# Mutating a nanobody against COX assembly mitochondrial protein

The target is COX assembly mitochondrial protein from Triparma laevis: MSSAADRKDTGRDGRLNYSNQAEHALRKELSEIAKTACKENSVALGDCARKEGILVVFKCRKEKDALNSCLNVFTNEKAFEEYKQKRALELSQK

The starting nanobody, numbered sequentially along the chain: DVQLQESGGGLVQAGGSLRLSCAASGSISSLNAMGWWRQAPGKEREFVARILNDGSTLLADSVKGRFTISIDSAENTLALQMNRLKPEDTAVYYCFAVLRERYWGQGTQVTVSS

All structures and binding effects here are predicted by computation, and none is an experimental measurement.

## 1. What does F96L do in CDR3?

F96L is predicted to leave binding about the same. The binder's F96 packs against target F74, while the smaller leucine makes no steady contact, so this packing appears dispensable. The starting design remains the reference, the best design so far, from which each variant is made and against which it is judged.

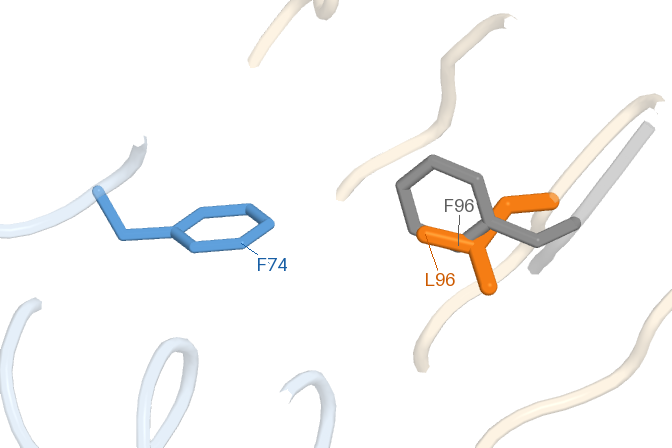
F96L beside target F74, with the old side chain in gray, the new one in orange and target residues in blue. Each close-up shows one of several predicted models, with close polar atoms joined by dashes; only those that persist from model to model count as bonds in the text.

## 2. How do N53K and L58W fare in CDR2?

Together, N53K and L58W are expected to enhance affinity, and this variant becomes the reference. Binder position 53 has no steady contact with either side chain. L58 touches only target V73, whereas W58 also spreads across N76, K78 and A79. The broad indole ring is the likelier source of the gain, though the pairing leaves that unproven.

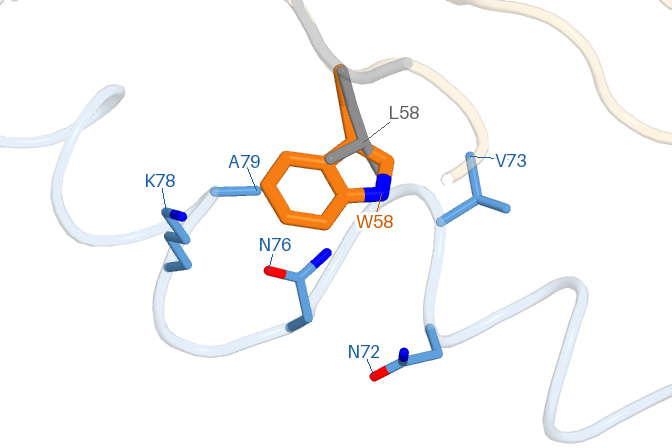
L58W with target N72, V73, N76, K78 and A79.

## 3. What follows from E101L?

By the score, E101L ties with the reference and is not kept. Both glutamate and leucine at this CDR3 position only graze target T36, which probably leaves a hydrophobic side chain little surface to bury.

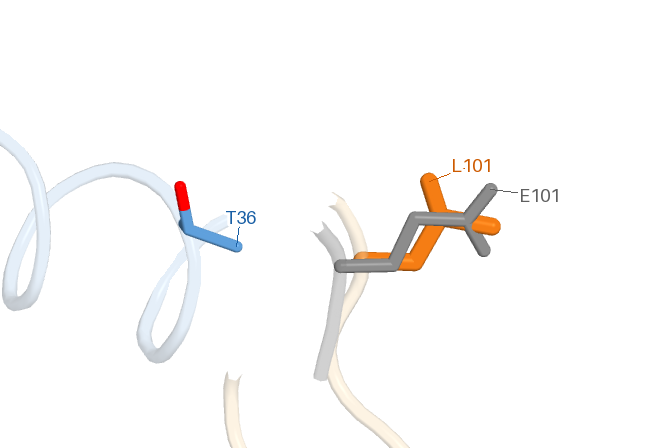
E101L beside target T36.

## 4. How does the binder respond to R50L and L52Y?

R50L with L52Y is predicted to bind far worse, and both are dropped. In the reference's CDR2, R50 hydrogen-bonds to the backbone of target V73 and packs on F74, while L52 rests against Y83. Leucine cannot supply that hydrogen bond, and tyrosine may crowd position 52. The variant has no reliable pose, however, and either mutation could be responsible.

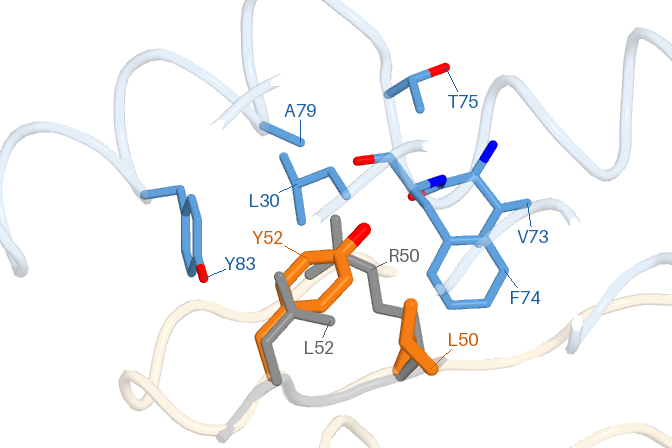
R50L and L52Y laid onto the earlier design's pose, near target L30, V73, F74, A79 and Y83.

## 5. What happens with D54Y?

D54Y is predicted to strengthen binding and joins the reference. The binder's D54 packs on target Y83 and makes a backbone hydrogen bond to K86. Tyrosine gives up that bond but lies against Y83, K86, R87 and E90 along a helix. Its ring plausibly suits both the aromatic Y83 and the long carbon stems of the charged residues, and it removes a negative charge near E90. Nearby, binder S56 gains packing on target E82, while W58 loses A79.

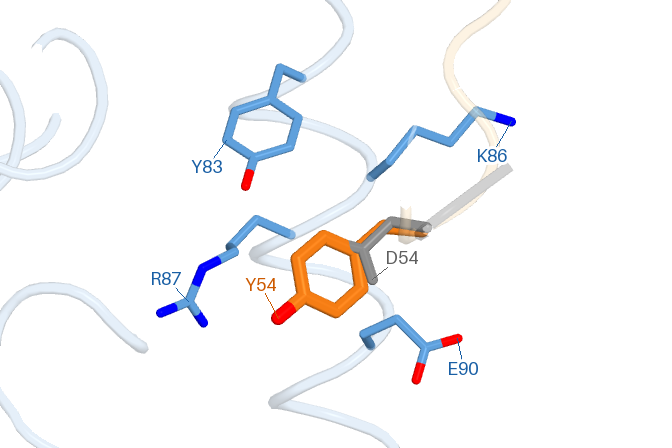
D54Y with target Y83, K86, R87 and E90.

## 6. What about G55D, next door?

G55D is expected to enhance affinity and is carried into the new reference. Glycine hardly reaches target K86, whereas D55 makes a backbone hydrogen bond with it. Binder S56 trades its packing on E82 for Y83 and K86, and W58 regains A79 while leaving V73. Replacing a flexible glycine may help CDR2 settle against the helix.

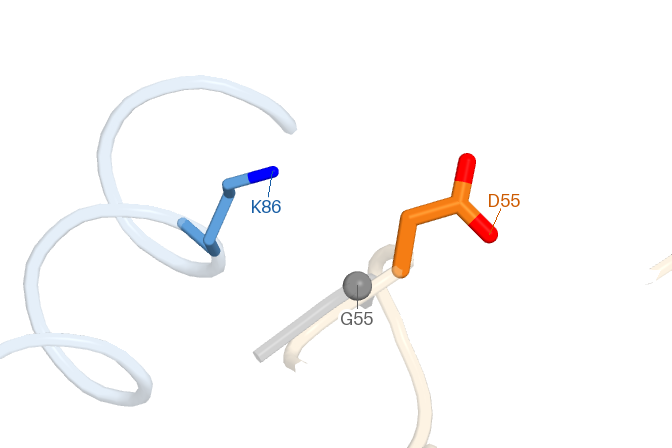
G55D beside target K86.

## 7. Where do L52W and T57K lead?

The combination of L52W and T57K is predicted to impair binding severely, so the reference stands. Binder L52 now packs on both target F74 and Y83, while T57 only brushes E82. Tryptophan may be too large for the space by those two rings, but the variant cannot be placed with confidence and the lysine's share is unknown.

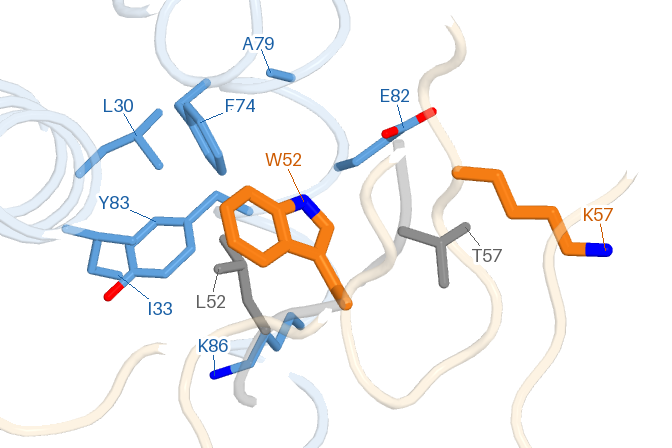
L52W and T57K with target L30, I33, F74, A79, E82, Y83 and K86.

## 8. How does Y54V compare?

Y54V is inferior by the score and is set aside. Valine touches the same target residues as tyrosine, Y83, K86, R87 and E90, but binder S56 loses its packing on K86. A short, branched side chain presumably covers less of this surface, even with the same neighbors.

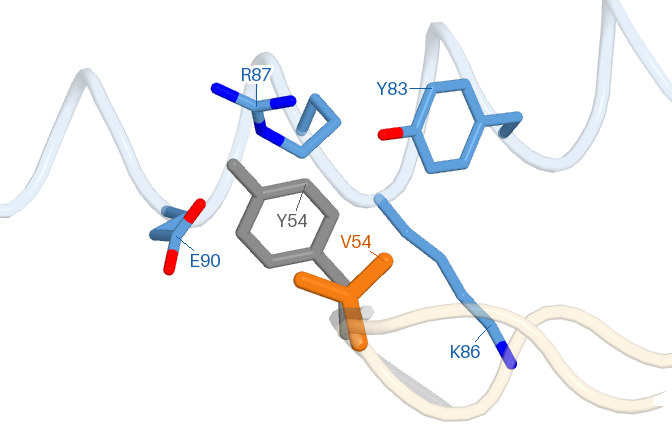
Y54V with target Y83, K86, R87 and E90.

## 9. What if Y54G and D55Y move the tyrosine along?

Y54G with D55Y is expected to reduce affinity, and neither is retained. Binder Y55 preserves the backbone hydrogen bond to target K86, packs on K86 and E90, and hydrogen-bonds to E90. G54, though, has no steady contact, and S56 loses K86. The relocated ring reaches neither Y83 nor R87, which may be why its new contacts do not make up the loss.

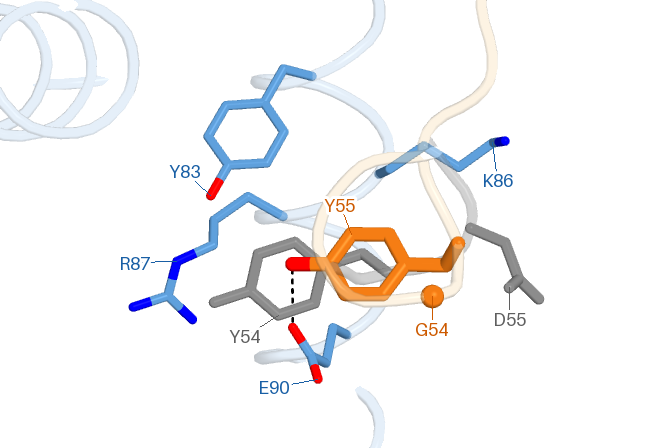
Y54G and D55Y with target Y83, K86, R87 and E90.

## 10. What comes of reversing a charge with E101K?

E101K makes no appreciable difference to predicted binding, and the binder keeps E101. Lysine skims target T36 just as glutamate does. With acidic, hydrophobic and basic side chains scoring alike, this position appears to lie at the margin of the interface.

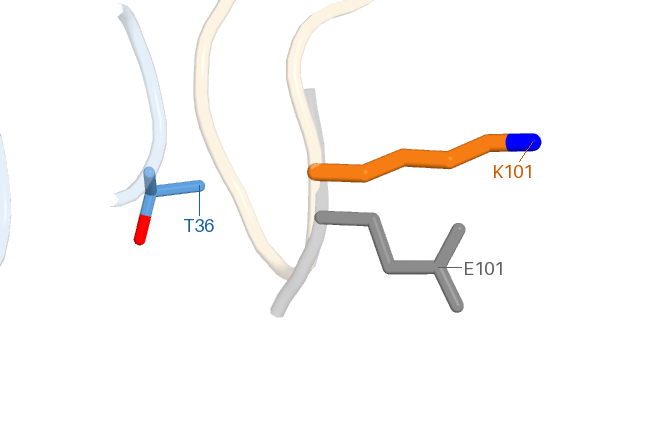
E101K beside target T36.

## 11. What do L52F and F96Y do together?

L52F with F96Y is predicted to weaken binding greatly, and the pair is discarded. Binder F52 keeps target F74 and Y83 and adds L30. Y96 packs on F74, whereas F96 has no steady contact in the current reference. Only the packing of S56 on K86 is lost, so the contacts do not readily explain so large a drop.

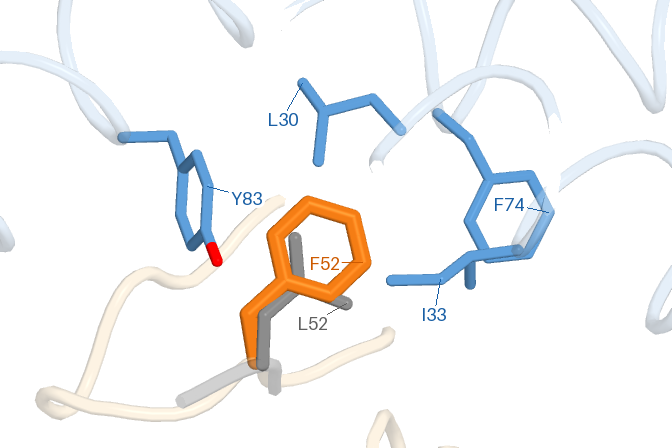
L52F with target L30, I33, F74 and Y83.

## 12. What is the effect of Y54L?

Y54L is predicted to bind worse, so tyrosine stays. Leucine packs on target K86, R87 and E90 and makes a backbone hydrogen bond to K86, but misses Y83. Binder S56 also loses K86, although R50 gains packing on V73. Taken with the valine result, this suggests that the site prefers a broad aromatic ring to an aliphatic side chain.

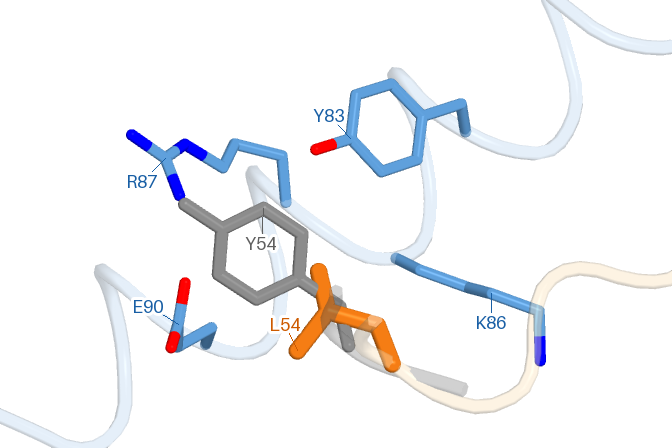
Y54L with target Y83, K86, R87 and E90.

## 13. How does L52F behave alone?

Alone, L52F is expected to reduce affinity, though less than it does with F96Y, and it is not adopted. The ring again adds target L30 to F74 and Y83. Extra contact need not mean a better fit: a rigid phenyl group may sit less comfortably here than leucine.

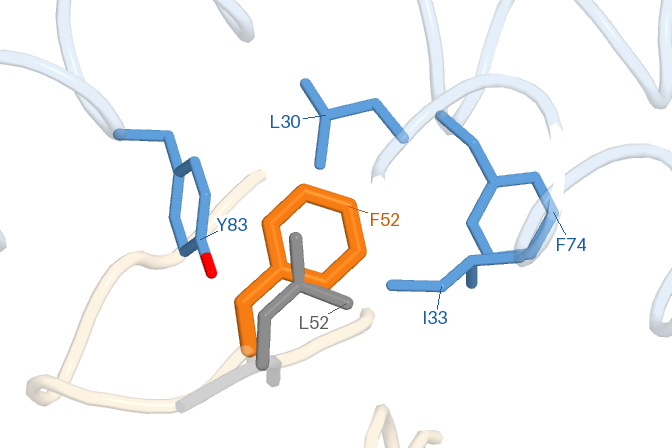
L52F with target L30, I33, F74 and Y83.

## 14. What results from R50I and R102H?

R50I with R102H is far inferior by the score, and both arginines stay. In the reference, R50 bonds to the backbone of target V73 and packs on F74, while R102 in CDR3 packs on T36 and E40 and forms a salt bridge with E40. Isoleucine has no side-chain hydrogen-bond donor, and histidine is shorter and mostly uncharged. Either loss could matter, but no dependable pose emerges and their effects cannot be separated.

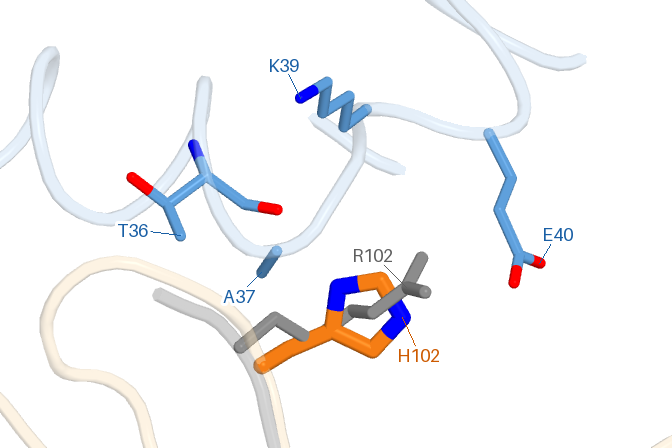
R102H with target T36, A37, K39 and E40.

## 15. What if Y54D brings back the original residue?

Y54D is predicted to impair binding sharply and is rejected. The packing on target Y83, K86, R87 and E90 disappears, leaving the aspartate close to the like charge of E90. Binder S56 also loses the hydrogen bond it makes to E82 in the reference. Lost packing and repulsion probably combine, perhaps aggravated by D55, which now sits next door.

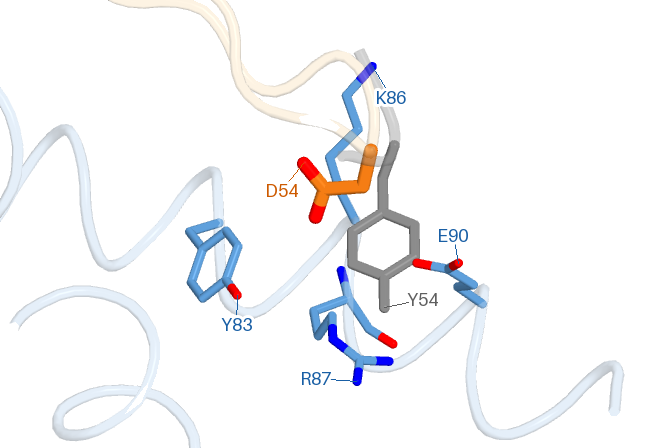
Y54D with target Y83, K86, R87 and E90.

## 16. How does the polar mutation L52N fare?

L52N is predicted to bind much worse, and leucine is retained. Asparagine makes no steady contact, giving up target F74 and Y83. Binder Y54 gains hydrogen bonds to K86 and E90, and W58 trades A79 for V73, but S56 loses Y83 and K86. Since phenylalanine also scores below leucine, the site seems to need both hydrophobicity and moderate size.

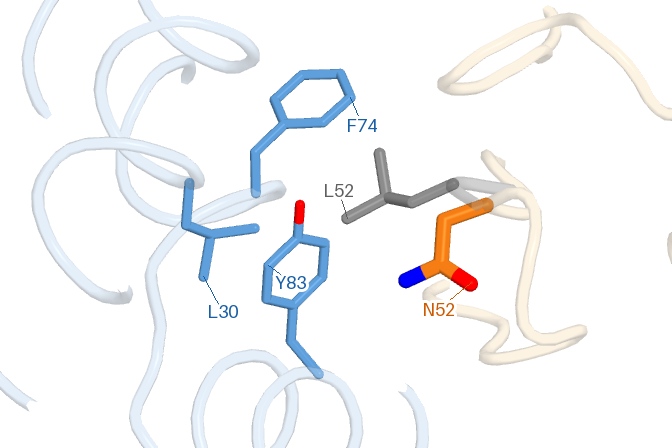
L52N with target L30, F74 and Y83.

## 17. What does F96Y do by itself?

F96Y is expected to leave affinity essentially unchanged and is not carried forward. Where F96 has no steady contact, Y96 packs on target A37 and hydrogen-bonds to its backbone. Binder R50 also gains packing on V73, and K53 forms a salt bridge with E29, yet these additions bring no clear benefit. The large drop with L52F and F96Y together therefore suggests that the two interact unfavorably, perhaps by crowding F74.

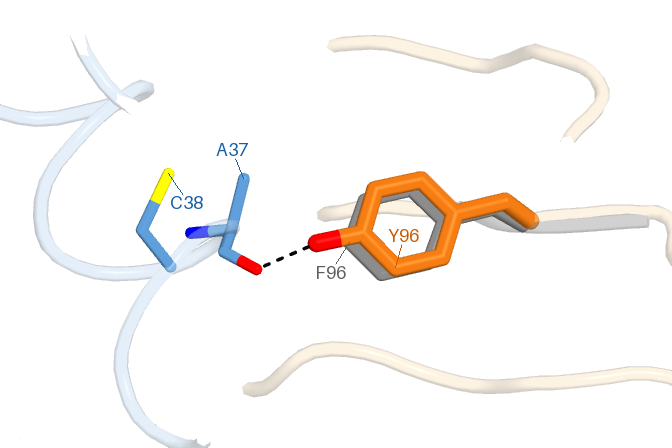
F96Y with target A37 and C38.

## 18. What changes with S56Y?

S56Y is predicted to weaken binding, so serine remains. The binder's S56 hydrogen-bonds to target E82 and packs on Y83 and K86. With tyrosine, the binder adopts a different pose in which Y56 lies against V73. The ring is probably too bulky for the close approach that serine allows.

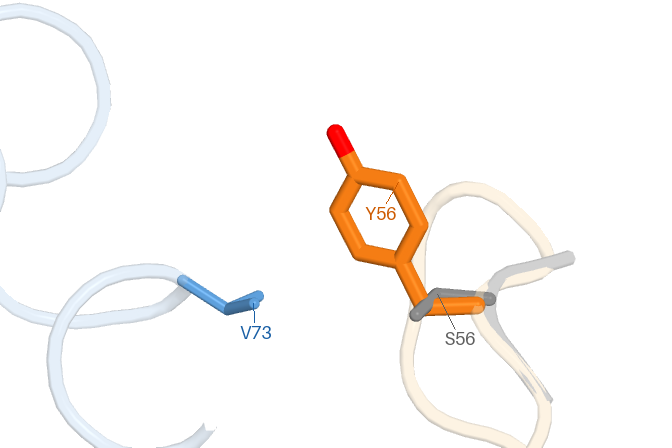
S56Y near target V73, with the old binder laid onto the new pose.

## 19. How do W58S and E101L perform together?

W58S with E101L is inferior by the score, leaving the reference unchanged. Binder W58 covers target N76, K78 and A79, whereas serine scarcely reaches V73, and S56 loses its hydrogen bond to E82. L101 again only grazes T36. Because E101L alone is neutral on an earlier reference, losing the tryptophan is the likely cause.

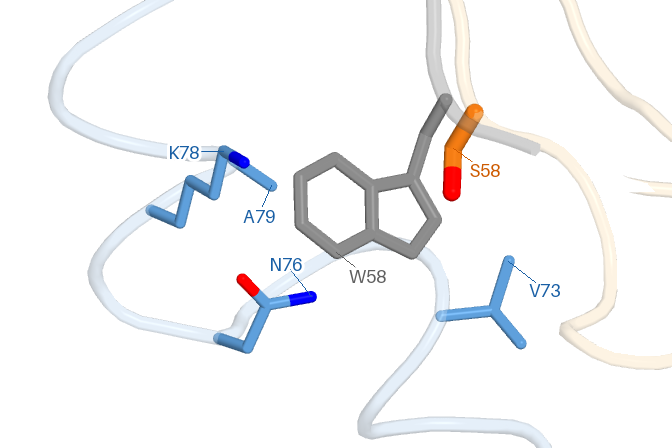
W58S with target V73, N76, K78 and A79.

## What does this target want from a binder?

The best design overall is variant 6, which carries N53K, D54Y, G55D and L58W. It is predicted to bind far better than the start, with a confidently modelled interface.

Its sequence is: DVQLQESGGGLVQAGGSLRLSCAASGSISSLNAMGWWRQAPGKEREFVARILKYDSTWLADSVKGRFTISIDSAENTLALQMNRLKPEDTAVYYCFAVLRERYWGQGTQVTVSS

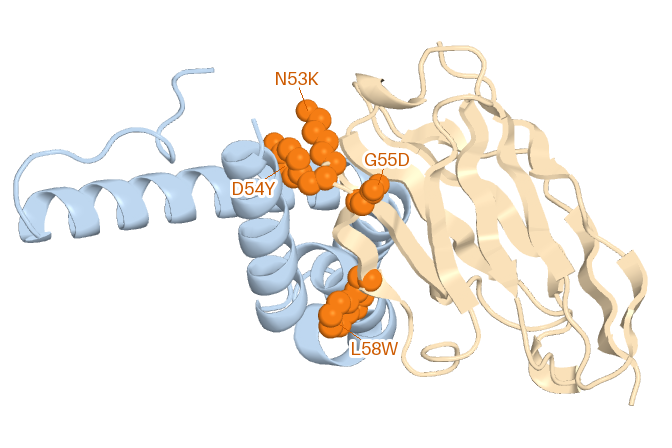
The final complex, with the target in pale blue, the binder in pale orange and the side chains that differ from the start as orange spheres.

The predictions favor an interface carried largely by CDR2. They prefer leucine at binder position 52 against target F74 and Y83, and tyrosine at 54 across Y83, K86, R87 and E90. Aspartate at 55 supports a backbone hydrogen bond to K86, a small polar serine at 56 bonds to E82, and a broad tryptophan at 58 covers N76, K78 and A79.

Binder R50, bonded to the backbone of target V73, and R102, paired with E40, look worth preserving, though they are changed only in double mutants. The binder's N32, W37, F47 and V98 add packing on target I33, F74, V73 and T36/A37 respectively, but are untested. Positions 96 and 101 tolerate the single mutations tried, and K53 has no demonstrated benefit of its own.

The predictions disfavor aromatic or polar replacements at 52, aliphatic or acidic residues at 54, a bulky ring at 56 and, probably, a small side chain at 58. Throughout, they appear to reward a side chain's fit to its site more than added contacts alone.